The target is a response regulatory domain-containing protein from Bacteroidales, possibly a single domain of it: MPVKSNNISETNKICIADEEPLISELMQYNLEQAGYKVSVYHTTSEAMDSELTNFDLYIIDVMMENKEGFELARYLKQNLETLHTPLIFCSSRNNEDDVINGLDLGADDYILKPFAMKELVARVNSLMRRRRITLNKSIG

The starting design is a 76-residue minibinder: SNLELQKRKFDEVIAAGDDKNARTILEWALTNLMAAKPNAEARQLVREFEAIPRDDPDAGGKFKDIFRRAVAVARQ

Modelled complex:
Amino acid sequence: MPVKSNNISETNKICIADEEPLISELMQYNLEQAGYKVSVYHTTSEAMDSELTNFDLYIIDVMMENKEGFELARYLKQNLETLHTPLIFCSSRNNEDDVINGLDLGADDYILKPFAMKELVARVNSLMRRRRITLNKSIG
Amino acid sequence: SNLELQKRKFDEVIAAGDDKNARTILEWALTNLMAAKPNAEARQLVREFEAIPRDDPDAGGKFKDIFRRAVAVARQ
């Protein structure tokens, strides 16, 4: 009976929390073309009801539902099972308070809308490579 | 493709008269166009887009024209 191993090729599941259907669909399409498995949630309640610990990276529009995206991000960063999982914040606004709040929550990256999808894919690739290295050291 | 997905959504919102979402879709399309083809034509389309007043009564027609031209640039 084969022993279940942590397969590095399965470090590939992405959660997107974004209330804008077009934007989330564009992100999903491009990330799936890059080989990732993507789940999209348009409300923080839907994201919270999912199996959040099963993702390898989160992309959160922190401004969704009148800044409730910050609360989802805070939850992930305060939970031992998810705090080390890479987190990208997205925002339609570039004001100092929102950038500071995102950095204070421990975001791994912060990206301003609108962005080129190839830029998003590159940032996700970079964080996923680092996560794979980290998971290998923790397991091996 | 990104372009096909954006075109489908753009056509839907234009048909609905939804100028706000049409503006959003066009902004994203132009952002991706500039990342792929940062040429003089793409820059001109961005300038034309940015010049459209928020309360322009013919905004939808102008968005449609710019989107069509952006598609043409993307396919060069």

The site on the target combines a helical stretch (Leu22, Ile23, Glu25, Leu26, Tyr29 and Asn30) with a loop from Lys113 to Ala116, which leads into a helix at Met117 and Lys118. The binder's first helix lies along the helical stretch, while its second mainly faces the loop and the residues just beyond. All structures and effects on binding here come from computation, with nothing measured at the bench.

Round 1 makes the substitution T31I in the binder's second helix, where Thr31 rests against the target's Pro114 and Phe115. The change is predicted to be deleterious, so the starting sequence remains the working design. Isoleucine keeps those contacts and adds Ala116, which suggests that extra hydrophobic bulk is a poor fit against this loop.

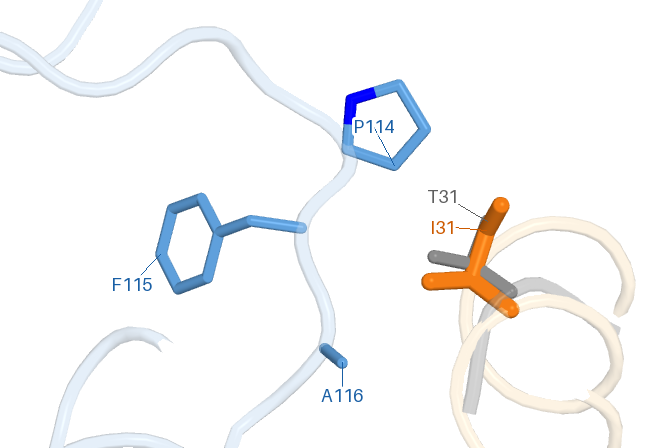
T31I beside Pro114, Phe115 and Ala116, with the old side chain in gray, the new one in orange and target residues in blue. These views use one predicted model apiece and draw its polar contacts as dashes; the text follows the consensus of the predictions, so the two can differ.

Round 2 tries N32V. The binder's Asn32 touches the target's Ala116 and hydrogen-bonds to the backbone of Met117. The variant is predicted to bind much more weakly and is dropped. It has no reliable bound arrangement, plausibly because valine's side chain cannot make that hydrogen bond.

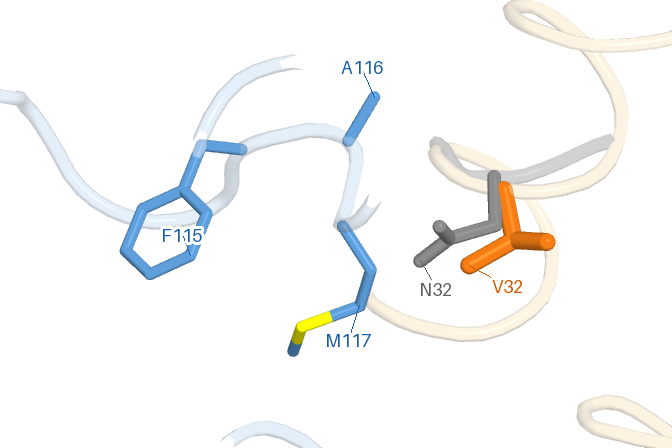
N32V laid onto the earlier design's pose, near target Phe115, Ala116 and Met117.

In round 3, Q6R replaces a first-helix glutamine that lies against the target's Leu26. This is expected to hurt badly, and Gln6 stays. The complex cannot be modelled with confidence; a long, charged side chain may be hard to accommodate beside this hydrophobic patch.

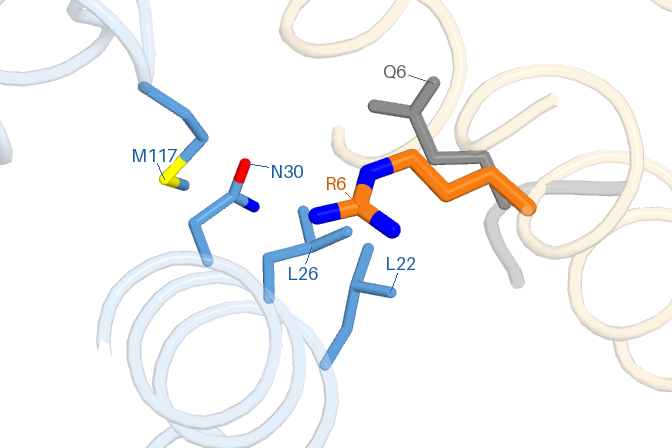
Q6R overlaid on the earlier pose, with target Leu22, Leu26, Asn30 and Met117.

Round 4 tests L5F, at a first-helix leucine that meets the target's Glu25, Leu26 and Tyr29. The modelled interaction gets stronger, and this becomes the working design. Phe5 touches the same residues, perhaps covering them more fully with its ring. Elsewhere, binder Asn2 now nestles against Asn30 and Trp28 reaches Leu26, while Ala35 loses its backbone hydrogen bond to Lys118.

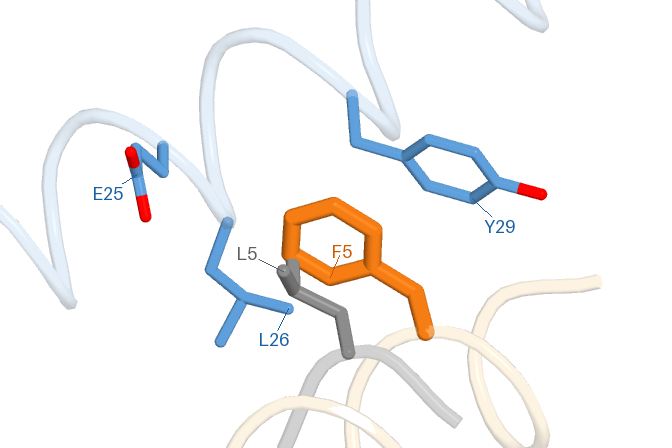
L5F against the target's Glu25, Leu26 and Tyr29.

Round 5 introduces T31M, at the threonine facing the target's Pro114 and Phe115. Methionine is predicted to be strongly deleterious and is not kept. Its partners are unchanged, so the contacts do not explain the loss, though a long side chain may crowd the loop.

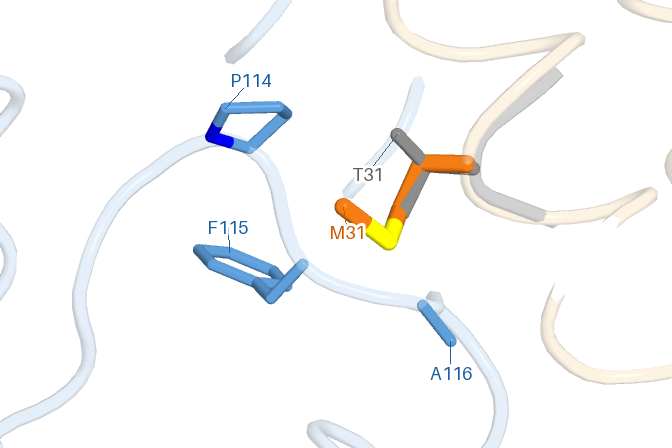
T31M next to the target's Pro114, Phe115 and Ala116.

Round 6 makes W28N in the second helix. The binder's Trp28 spans both parts of the site, touching Ile23, Leu26, Lys113, Pro114, Phe115 and Met117. Predicted binding is far weaker, and tryptophan stays. Asparagine gains a hydrogen bond to the Phe115 backbone but retains packing only with Leu26 and Met117. That bond probably cannot repay the loss of a broad hydrophobic surface.

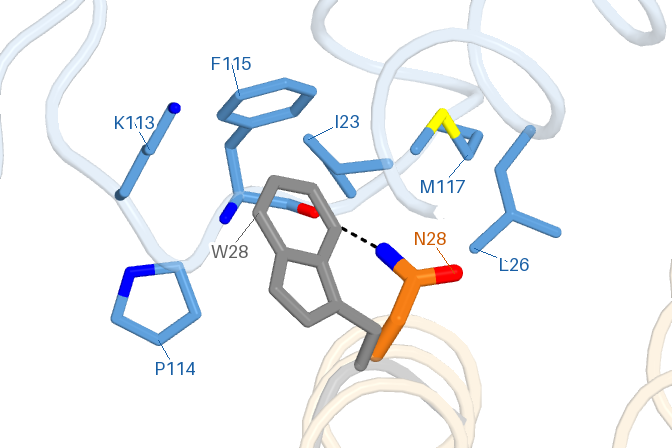
W28N among target Ile23, Leu26, Lys113, Pro114, Phe115 and Met117.

Round 7 tries N32M, replacing the asparagine that contacts the target's Ala116 and bonds to the Met117 backbone. The substitution is expected to hurt greatly and is discarded. As with valine, no dependable placement emerges. Branched and flexible hydrophobic residues fare alike, pointing to the missing hydrogen bond as the likely cause.

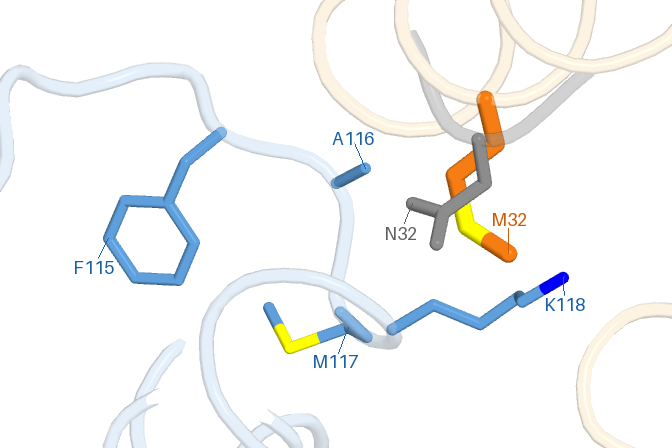
N32M superimposed on the earlier pose, near target Phe115, Ala116, Met117 and Lys118.

In round 8, W28H exchanges the tryptophan lying between the target's Ile23, Leu26 and the Lys113 to Met117 segment. The modelled interaction gets much weaker, leaving the working design unchanged. The binder's position becomes uncertain. Histidine is aromatic, but presumably too small and polar for this space.

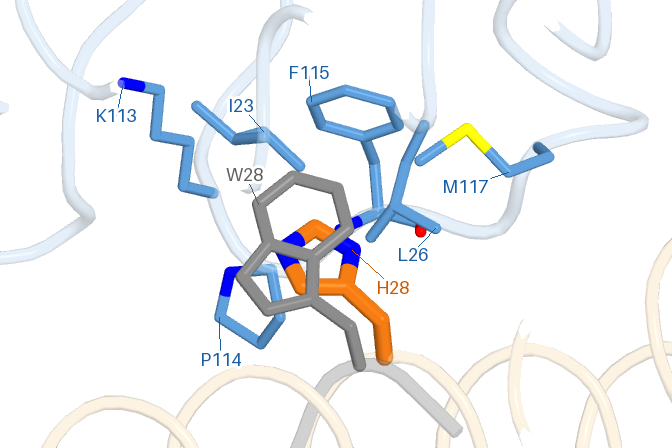
W28H laid onto the earlier pose, with target Ile23, Leu26, Lys113, Pro114, Phe115 and Met117.

Round 9 combines N2L, I25F and T31Y. The binder's Asn2 touches and hydrogen-bonds to Asn30, Ile25 meets Leu22, and Thr31 meets Pro114 and Phe115. Together they are predicted to be highly deleterious, and none is carried forward. Leu2 shifts to Tyr29, Phe25 stays on Leu22, and Tyr31 adds Ala116 and a hydrogen bond to the target's Arg93. Binder Gln6 and Trp28 both lose Leu26. Bulk at position 31 is a suspect, but the effects cannot be separated.

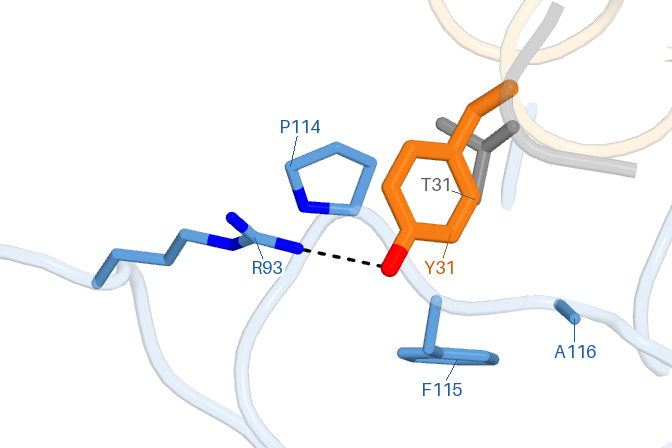
T31Y with the target's Arg93, Pro114, Phe115 and Ala116.

Round 10 tests F5M, where the binder's phenylalanine covers Glu25, Leu26 and Tyr29. This variant is predicted to bind more weakly, so Phe5 remains. Methionine reaches the same residues, but binder Asn2 no longer packs against Asn30. A flexible chain may seat this end of the helix less firmly than a ring.

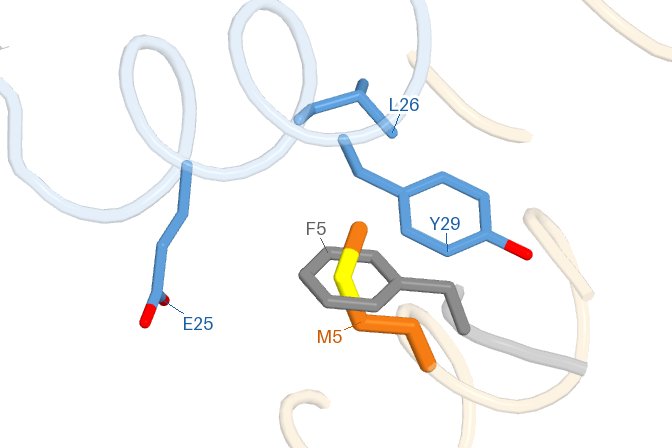
F5M beside the target's Glu25, Leu26 and Tyr29.

Round 11 places T31W at the threonine contacting the target's Pro114 and Phe115. It is expected to hurt severely and is set aside. Tryptophan adds Ala116 and a hydrogen bond to the Pro114 backbone, so lost contacts are not the explanation. A large residue may prevent the helix from settling comfortably against the loop.

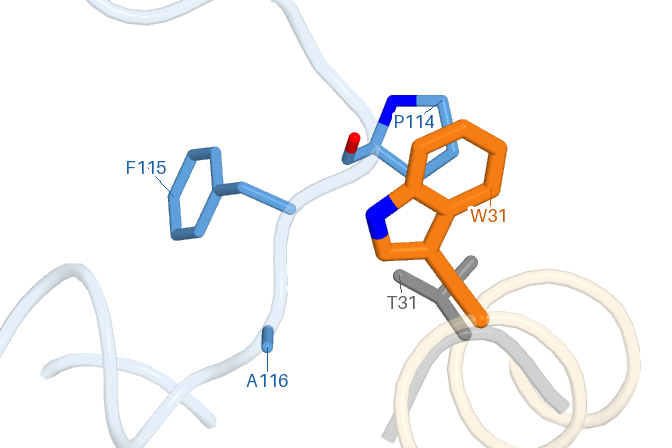
W31 from the T31W substitution, alongside target Pro114, Phe115 and Ala116.

Round 12 makes W28V, at the tryptophan bridging the target's helical stretch and loop. The modelled interaction weakens sharply, and the change is rejected. Valine holds Leu26 and Met117 but gives up Ile23, Lys113, Pro114 and Phe115. Being hydrophobic seems insufficient without the reach to fill the space.

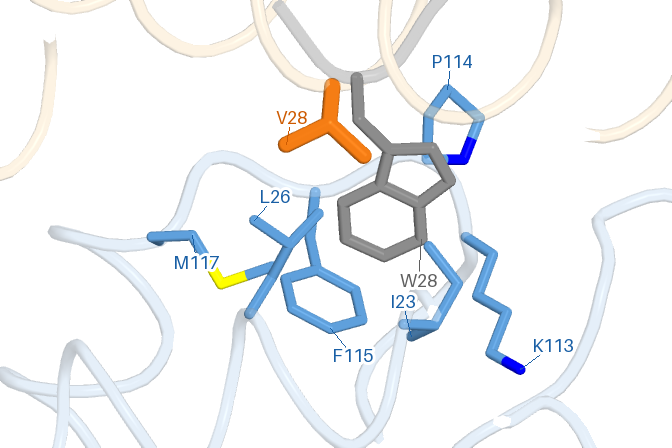
W28V amid target Ile23, Leu26, Lys113, Pro114, Phe115 and Met117.

In round 13, T31G removes the side chain that rests on the target's Pro114 and Phe115. Glycine is predicted to be very deleterious, so threonine stays. No trustworthy complex results. Glycine offers the loop little to pack against and may loosen the binder's helix, suggesting that this position can be too small as well as too large.

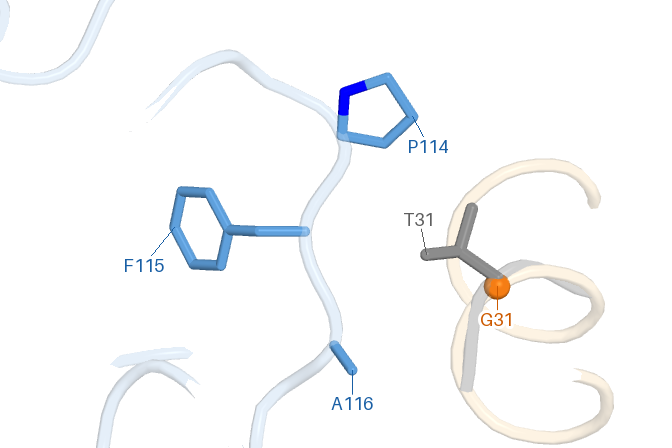
T31G overlaid on the earlier pose, by target Pro114, Phe115 and Ala116.

Round 14 tries N2F at the start of the first helix, where Asn2 touches and hydrogen-bonds to the target's Asn30. The variant is predicted to bind more tightly and becomes the working design. Phe2 lies against Leu26, Tyr29, Asn30 and Met117, and its backbone hydrogen-bonds to Tyr29. Covering this largely hydrophobic patch probably outweighs losing both the Asn30 bond and the contact of binder Gln6 with Leu26.

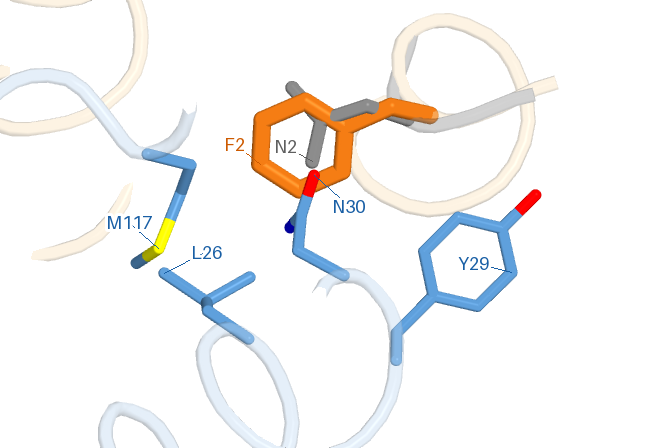
N2F with the target's Leu26, Tyr29, Asn30 and Met117.

Round 15 combines F5L, K9L and W28Y. The binder's Phe5 covers Glu25, Leu26 and Tyr29; Lys9 touches Leu22 and forms a salt bridge with Glu25; and Trp28 bridges the helical stretch and loop. The set is predicted to be beneficial, and all three enter the working design. Leu5 keeps the same partners, Leu9 turns to Leu26, and Tyr28 retains all of tryptophan's contacts except Lys113. Binder Arg8 now pairs with Glu25. Hydrophobic cover around Leu26 may improve while the charge pairing survives, but no single substitution can be credited.

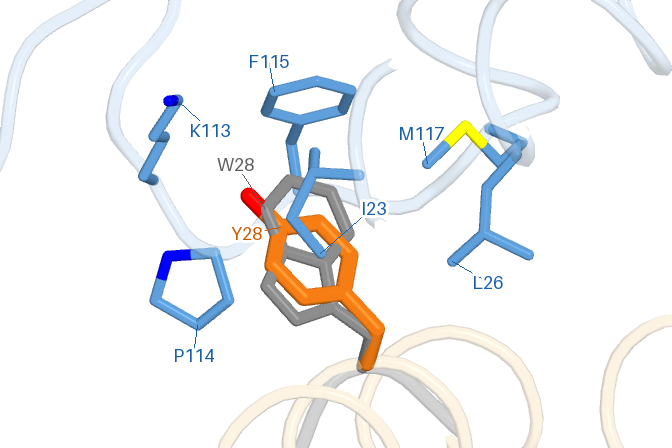
W28Y surrounded by target Ile23, Leu26, Lys113, Pro114, Phe115 and Met117.

Round 16 brings together L5Y, V13A and A35K. The binder's Leu5 meets Glu25, Leu26 and Tyr29, Val13 only grazes Leu22, and Ala35 touches Lys118 and hydrogen-bonds to it through the backbone. The combination is expected to hurt considerably and is not adopted. No credible bound structure is found. Lys35 might repel the target's Lys118, or Tyr5 might fit poorly, but the cause is unresolved.

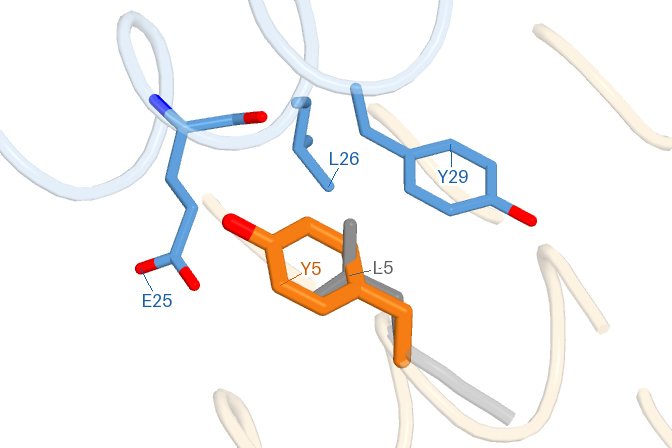
L5Y laid onto the earlier pose, near target Glu25, Leu26 and Tyr29.

The best design overall comes from round 15 and differs from the start by N2F, K9L and W28Y. It is predicted to bind far more tightly than the start, with a confidently modelled interface: SFLELQKRLFDEVIAAGDDKNARTILEYALTNLMAAKPNAEARQLVREFEAIPRDDPDAGGKFKDIFRRAVAVARQ

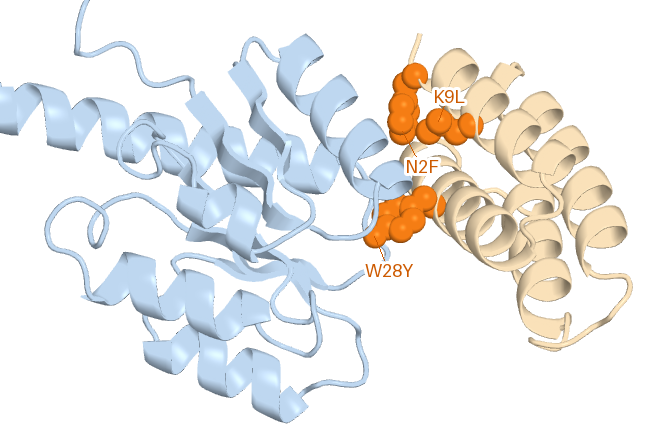
The whole final complex, with the target in pale blue, the binder in pale orange and side chains that differ from the start as orange spheres.

Against this target, the predictions favor hydrophobic cover of the patch around Leu26, Tyr29 and Met117. Binder position 2 does well with phenylalanine. Position 5 suits phenylalanine, or leucine in the company of Phe2, Leu9 and Tyr28, while methionine falls short of phenylalanine. Position 28 calls for a large aromatic, tryptophan or tyrosine, reaching from the target's Ile23 and Leu26 across to Pro114 and Phe115. At the edge, the best design pairs its Arg8 with the target's Glu25.

Along the target's loop, the predictions favor modest polar side chains: threonine at binder position 31, and asparagine at 32 to hydrogen-bond with the Met117 backbone. They argue against glycine or larger hydrophobic residues at 31, hydrophobic replacements at 32, smaller residues such as asparagine, histidine or valine at 28, and arginine at 6.